Student: The target is a bacterial DUF2190 family protein: MTNLAITAADVRIVAIWEMMPDGPVNETVAAGVPVREDATTGKYTPGNGSDTTENQIRGIAVNSAVAGETITPMKKGVLDIGDALSSYSYGVPIYLSDTDGTLANTAGSQSVIVGRVIAAWGNTTADKLLLVDL

The starting minibinder is: GRLPRRIMRDPRARREVERAMRAIMRAIREGRPVRPEDFAVLDRHDIVLAFDPDGDLMFYDQRTGEYIYAEGLSDEQKRRLRREYLRARR

Folding the sequences together gives this model.
Amino acid sequence: MTNLAITAADVRIVAIWEMMPDGPVNETVAAGVPVREDATTGKYTPGNGSDTTENQIRGIAVNSAVAGETITPMKKGVLDIGDALSSYSYGVPIYLSDTDGTLANTAGSQSVIVGRVIAAWGNTTADKLLLVDL
Amino acid sequence: GRLPRRIMRDPRARREVERAMRAIMRAIREGRPVRPEDFAVLDRHDIVLAFDPDGDLMFYDQRTGEYIYAEGLSDEQKRRLRREYLRARR
Repeated sequence: MTNLAITAADVRIVAIWEMMPDGPVNETVAAGVPVREDATTGKYTPGNGSDTTENQIRGIAVNSAVAGETITPMKKGVLDIGDALSSYSYGVPIYLSDTDGTLANTAGSQSVIVGRVIAAWGNTTADKLLLVDL
Repeated sequence: GRLPRRIMRDPRARREVERAMRAIMRAIREGRPVRPEDFAVLDRHDIVLAFDPDGDLMFYDQRTGEYIYAEGLSDEQKRRLRREYLRARR
């Protein structure tokens, strides 16, 4: 399992199909982080693939927020995540990692597919984008 | 549509973003390259060019989810704008 190295400042929306509702974060969430809804507070919080509670991912954050602020996670769409996908072939699936708030190139303990690597639209370069399909 | 409220209530941001959007749209309509600095203005304000489910192009505020459509472009102009935008981010 190799975790994707996402820099929050690189995360930009390319296409939107479905966004989750705007809502508060339970703790700090960086752009690019997979989030679940905390069972106690109902707020967005980082998730991971380690167990059936942590793995209930609702979307990928597209802005960074601290407690007291909100995010609008992406459920379905296309994200530019900078160079985080440069080592992976087009079409490969991207998974939820066992590392908290992280994506990976292989499945964690709970197999959760977040999406796959696709080509940039209008493709005049080898740029790789994340198709999000949760 | 209207500019995001976050931008509208900041007179300096409003002026910068409106000028950049107009310059971007004019460049595309006239078949000229978009200046990288006009895209950089959008980036500083967390505004992206994004497609909706119907393939229409938006200036979208990543912080709030508010948006305005980039209207009046042909399909070819939309594809060109997307291509220039994605290239400029590299």

Tutor: All structures and binding effects here come from computation rather than measurement.

Student: Binder Asp43, in helix 3, forms a salt bridge with target Arg12. Sort glutamine in place of Asp43 into a bin: stronger binder, weaker binder, or no change.

Tutor: A much weaker binder, by prediction, with no reliable docking arrangement. Glutamine can hydrogen-bond but has no charge, so the charge pairing probably anchors the complex. The starting design remains the incumbent.

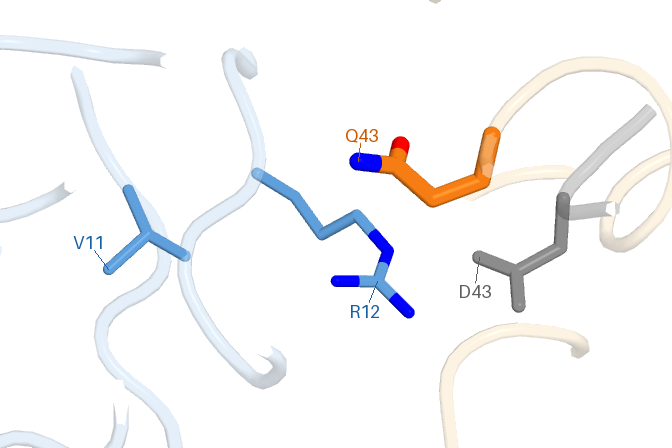
Glutamine in place of Asp43 near target Val11 and Arg12, with the old side chain gray, the new one orange and target residues blue. Throughout, dashed lines are the polar contacts of just the one model drawn; only those that persist from model to model count as bonds in the text.

Student: Binder Arg82, in helix 4, rests against target Trp121. What's the binding outcome of methionine in its place?

Tutor: A predicted improvement, making this the incumbent. Met82 contacts target Val14, while binder Phe51 now reaches Trp121. An uncharged, flexible side chain likely suits this nonpolar patch better.

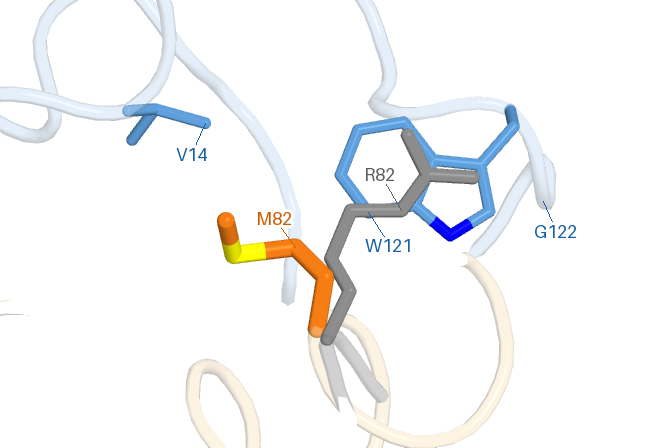
Methionine in place of Arg82, with target Val14, Trp121 and Gly122.

Student: Next come threonine in place of Val48, isoleucine in place of Phe51 and valine in place of Leu86. Val48 lies against target Arg12. Phe51 pairs its backbone with target Val14 and Ile16 and touches Ala15 and Trp121. Leu86 only grazes the target. Is the set expected to enhance or reduce affinity?

Tutor: Expected to reduce it, so the incumbent stays. Thr48 hydrogen-bonds to the target's Ile13 backbone, Ile51 keeps the old contacts, and binder Arg89 stops packing against target Asp80. The contacts single out no culprit.

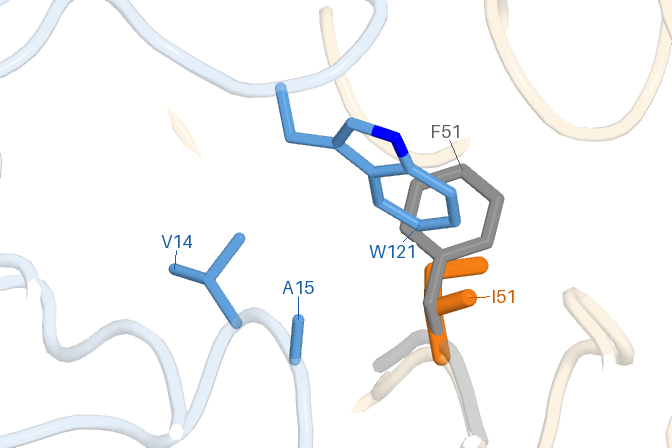
Isoleucine in place of Phe51, with target Val14, Ala15 and Trp121.

Student: Binder Leu81, in helix 4, has no lasting target contact. Is binding lost with isoleucine in its place?

Tutor: No, it's predicted to be preserved. Isoleucine also stays clear of the target, which probably explains the tie. The incumbent keeps leucine.

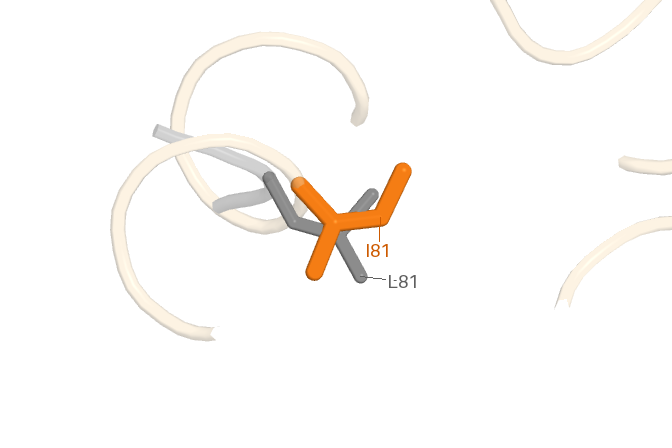
Isoleucine in place of Leu81, with no target residue near enough to draw.

Student: Binder Phe51, in strand 1, has that backbone pairing and touches target Ala15 and Trp121. Is the variant with tyrosine in its place stronger, weaker or unchanged?

Tutor: Essentially unchanged in the prediction, and it isn't kept. Tyrosine makes the same contacts, though binder Met82 loses target Val14. The added hydroxyl seems to contribute little.

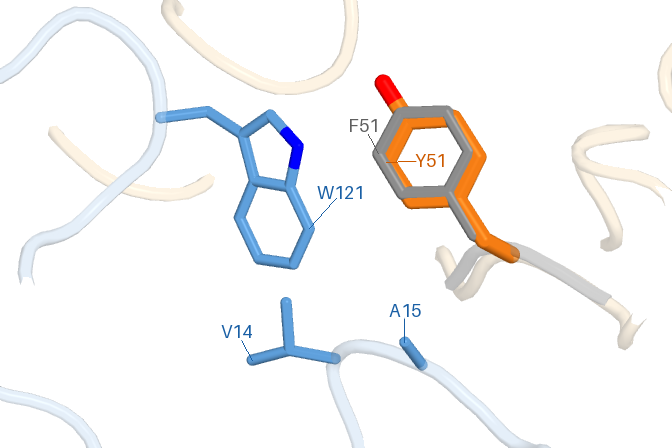
Tyrosine in place of Phe51, with target Val14, Ala15 and Trp121.

Student: What's the outcome of threonine in place of Val48, isoleucine in place of Ala50 and lysine in place of Arg89? On the target, Val48 touches Arg12, Ala50 touches Ile13 and Val14, and Arg89 lies against Arg12 while salt-bridging Asp80.

Tutor: A large predicted reduction, and the incumbent stands. Lys89 lacks the salt bridge yet stays near the target's positive Arg12. Thr48 only skims Arg12, Ile50 trades Val14 for Ile16, and binder Tyr60 and Gln62 lose contacts. Lost charge pairing and crowding could both contribute.

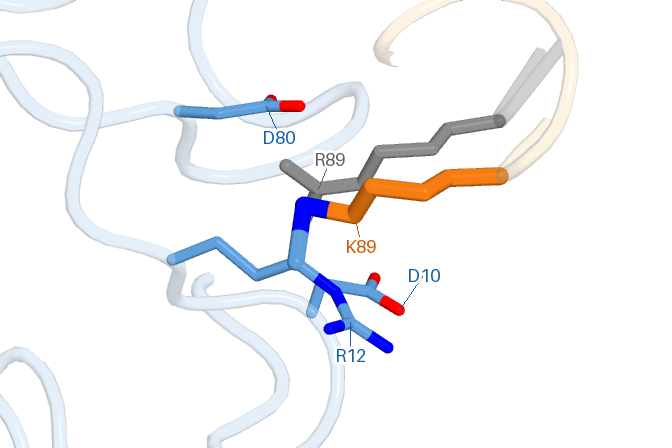
Lysine in place of Arg89, with target Asp10, Arg12 and Asp80.

Student: Binder Val48, in strand 1, sits against target Arg12. Should alanine in its place enhance or reduce affinity?

Tutor: It's expected to enhance it, and becomes the incumbent. The binder shifts: Ala48 meets target Ile13, Ala50 reaches target Ile16, and Tyr60 gains target Met19 and a hydrogen bond to Thr72. Binder Pro53 and Gln62 give up some contacts. The smaller side chain may let the binder settle into a better fit.

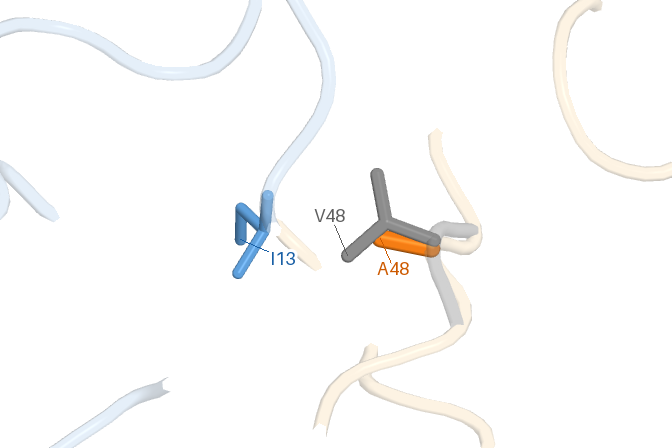
Alanine in place of Val48 beside target Ile13, with the old binder laid onto the new pose.

Student: Binder Leu86, in helix 4, now nestles against target Arg12, Val14 and Asp80. Is binding lost with methionine in its place?

Tutor: Yes, predicted binding declines sharply, so leucine stays. Met86 touches target Val14 and Leu129, and the recently gained packing of binder Ala48, Ala50 and Tyr60 disappears. Methionine's longer, unbranched shape may disturb the new seating.

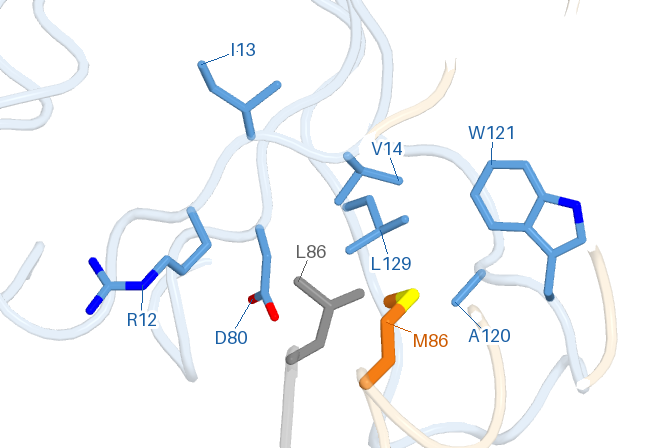
Methionine in place of Leu86, with target Arg12, Val14, Asp80 and Leu129 among the residues drawn.

Student: Now sort valine in place of Asp46, methionine in place of Gln62 and tryptophan in place of Tyr85. Asp46 grazes target Asn63. Gln62 touches target Ile13, Val62 and Asn63, and its backbone bonds to Thr72. Tyr85 lies against target Arg12, also bonding to it through its own backbone.

Tutor: A stronger binder, as modelled, and all three edits enter the incumbent. Val46 packs against target Asn63, while Met62 and Trp85 keep their predecessors' contacts. Burying more nonpolar surface may help, but no edit can be credited individually.

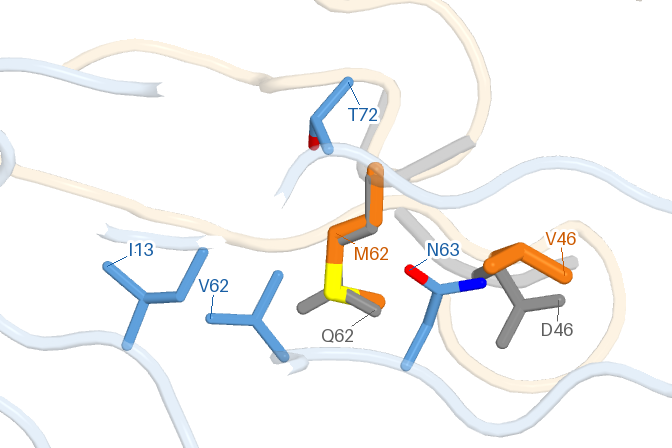
Methionine in place of Gln62 and valine in place of Asp46, with target Ile13, Val62, Asn63 and Thr72.

Student: Binder Thr64, in a loop, brushes target Asp22 and Thr72. What comes of lysine in its place?

Tutor: No meaningful shift is predicted, so threonine stays. Lys64 does form a salt bridge with Asp22. Competition from water and the cost of immobilizing lysine may cancel the benefit.

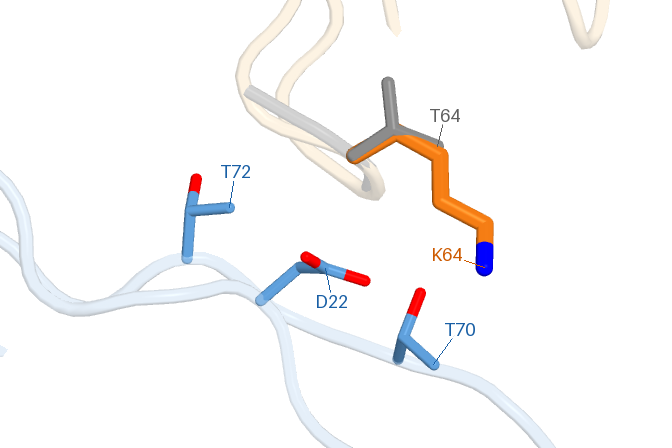
Lysine in place of Thr64, with target Asp22, Thr70 and Thr72.

Student: Consider isoleucine in place of Leu49, glutamate in place of Ala50 and alanine in place of Met82. On the target, Leu49 skims Ile13, Ala50 contacts Ile13 and Ile16, and Met82 contacts Val14. Enhancing or reducing?

Tutor: Expected to be strongly reducing, with no trustworthy placement of the binder. The incumbent holds. Glutamate would put a charge among nonpolar residues, and alanine would shorten the reach toward Val14, but these effects can't be separated.

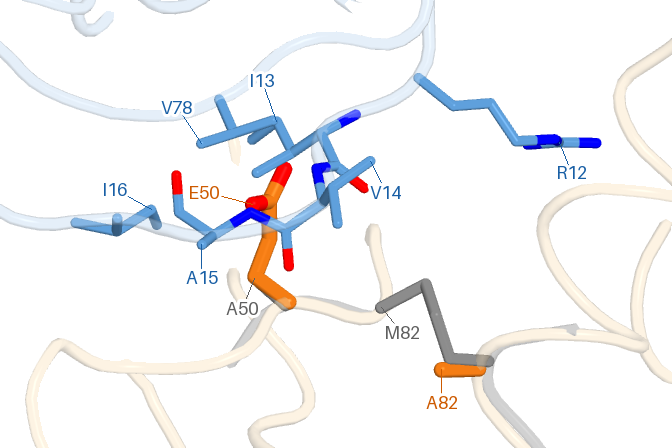
Glutamate in place of Ala50 and alanine in place of Met82, laid onto the earlier design's pose, with target Arg12 through Ile16 and Val78.

Student: Binder Gly65, in strand 3, lightly touches target Thr72. Does lysine in its place cost any binding?

Tutor: Yes, a great deal in the prediction, so glycine stays. Lys65 presses against Thr72, but binder Val46, Ala50 and Tyr60 lose target Asn63, Ile13 and Met19, respectively. This spot may need glycine's small size or backbone freedom.

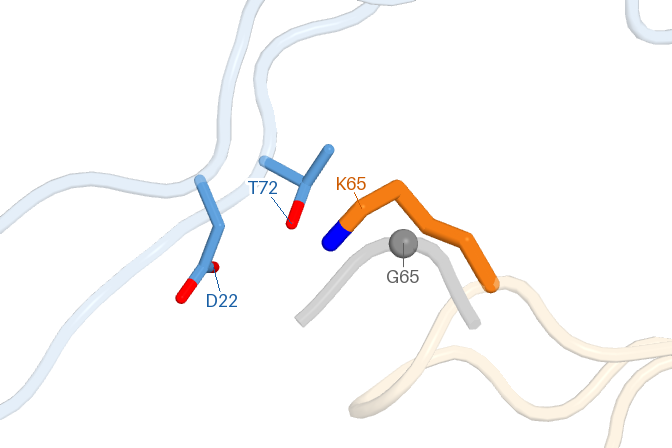
Lysine in place of Gly65, with target Asp22 and Thr72.

Student: Which bin takes valine in place of Ala48, glutamate in place of Phe51 and valine in place of Leu86? On the target, Ala48 now only grazes Ile13, Phe51 pairs backbones and touches Ala15 and Trp121, and Leu86 contacts Arg12 and Val14.

Tutor: A far weaker predicted binder, leaving the incumbent in place. Glu51 keeps the backbone bonds but loses Trp121, Val86 trades Val14 for Asp80, and Val48 makes only glancing contact. Poorer nonpolar packing is a plausible cause, and this variant also undoes the earlier gain at position 48.

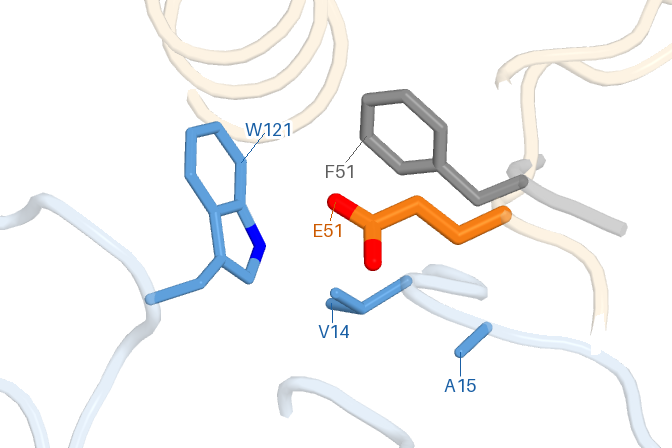
Glutamate in place of Phe51, with target Val14, Ala15 and Trp121.

Student: What results from tyrosine in place of Phe51, phenylalanine in place of Met58 and arginine in place of Leu86? Phe51 and Leu86 have the contacts just described, and Met58 touches target Ile16.

Tutor: No appreciable predicted shift, and none is kept. Tyr51 exchanges target Trp121 for Val14, Phe58 retains Ile16, and Arg86 salt-bridges target Asp80 and Asp127. Those charge pairs may compensate for leucine's lost packing.

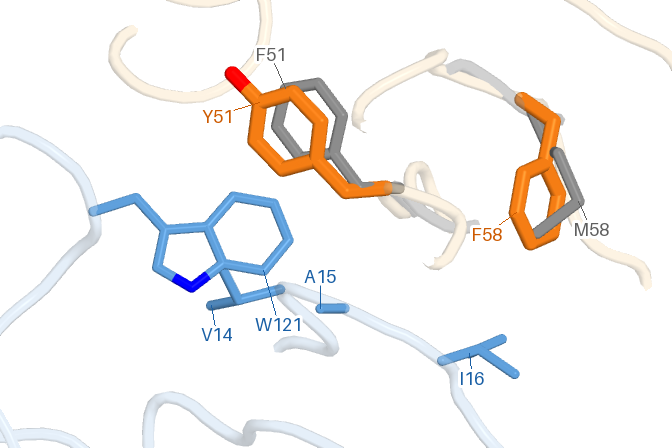
Tyrosine in place of Phe51 and phenylalanine in place of Met58, with target Val14, Ala15, Ile16 and Trp121.

Student: Binder Tyr60, in strand 2, covers target Ile13, Ile16 and Met19 and hydrogen-bonds to Thr72. Would alanine in its place enhance or reduce affinity?

Tutor: It's expected to reduce it greatly, so tyrosine stays. Ala60 hardly reaches Ile16. Binder Tyr67 picks up that residue, but apparently cannot replace a ring that spans the patch and adds a hydrogen bond.

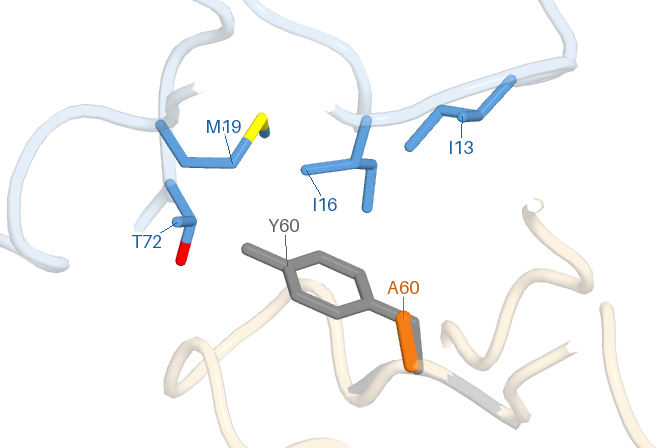
Alanine in place of Tyr60, with target Ile13, Ile16, Met19 and Thr72.

Student: Binder Arg63, in a loop, salt-bridges target Glu69, and its backbone bonds to target Thr70. Is binding lost with isoleucine in its place?

Tutor: Yes, predicted binding falls steeply, and the incumbent stands. Ile63 makes backbone bonds to Thr70 and Thr72, but the salt bridge is gone. Binder Tyr60 also loses its hydrogen bond, and Trp85 leaves target Arg12. The charge pair probably helps position the whole binder.

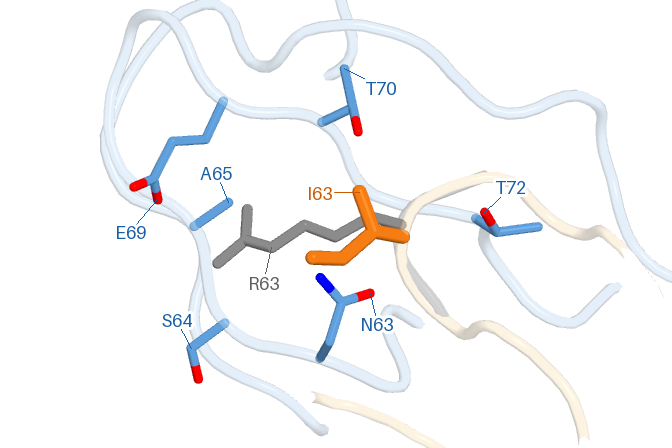
Isoleucine in place of Arg63, with target Asn63, Ser64, Ala65, Glu69, Thr70 and Thr72.

Student: Binder Met82 rests on target Val14. With arginine back in its place, is the variant stronger, weaker or unchanged?

Tutor: Much weaker, by prediction, so methionine stays. Arg82 only skims target Val14 and Trp121, and binder Phe51 loses Trp121. This mirrors the earlier swap and again suggests that the patch prefers nonpolar packing.

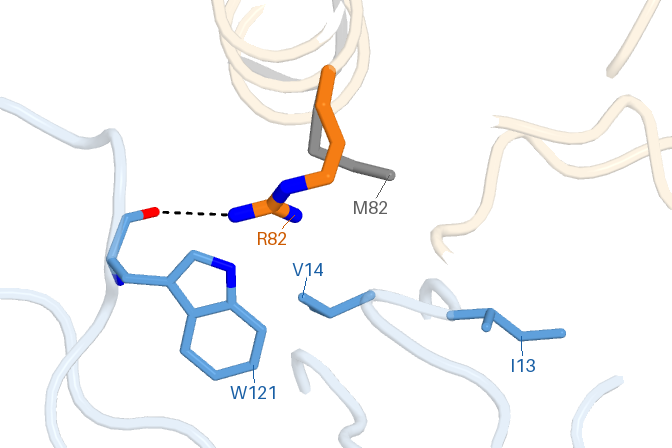
Arginine in place of Met82, with target Ile13, Val14 and Trp121.

Student: Binder Thr64 has slight contact with target Asp22 and Thr72. What's the outcome of serine in its place?

Tutor: No real predicted shift, and the incumbent is retained. Serine grazes the same residues, so threonine's methyl group seems unimportant.

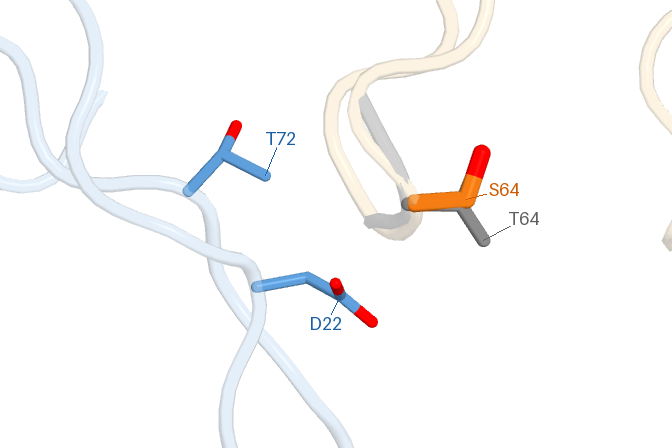
Serine in place of Thr64, with target Asp22 and Thr72.

Student: Which design comes out best overall?

Tutor: The incumbent carrying Val46, Ala48, Met62, Met82 and Trp85. It is predicted to bind far better than the start, with a confidently modelled interface: GRLPRRIMRDPRARREVERAMRAIMRAIREGRPVRPEDFAVLDRHVIALAFDPDGDLMFYDMRTGEYIYAEGLSDEQKRRLMREWLRARR

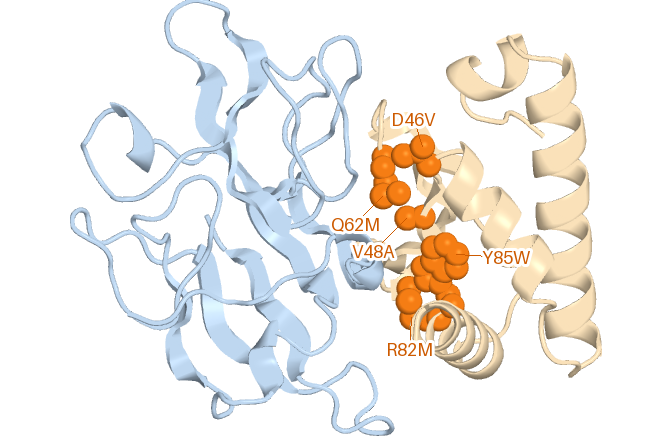
The final complex, with the target pale blue, the binder pale orange and side chains that differ from the start as orange spheres.

Student: What does this target want from a binder?

Tutor: The predictions favor a strand that pairs with the target's backbone at Val14 and Ile16, surrounded by nonpolar packing. On the binder, that means phenylalanine or tyrosine at 51, tyrosine at 60 over target Ile13, Ile16 and Met19, and methionine at 82 against target Val14. Two charge pairs appear essential: binder Asp43 with target Arg12, and binder Arg63 with target Glu69.

They also favor small residues at binder positions 48 and 65, and probably 50. Leucine suits 86, where arginine is tolerated alongside other edits. Val46, Met62 and Trp85 are supported only as a group, while 64 and 81 accept the substitutions tried.

The predictions argue against neutralizing either charge pair, stripping the ring from 60, placing methionine at 86 or bringing charge into the nonpolar patch. An extra salt bridge at the edge, as with binder Lys64, need not improve predicted binding.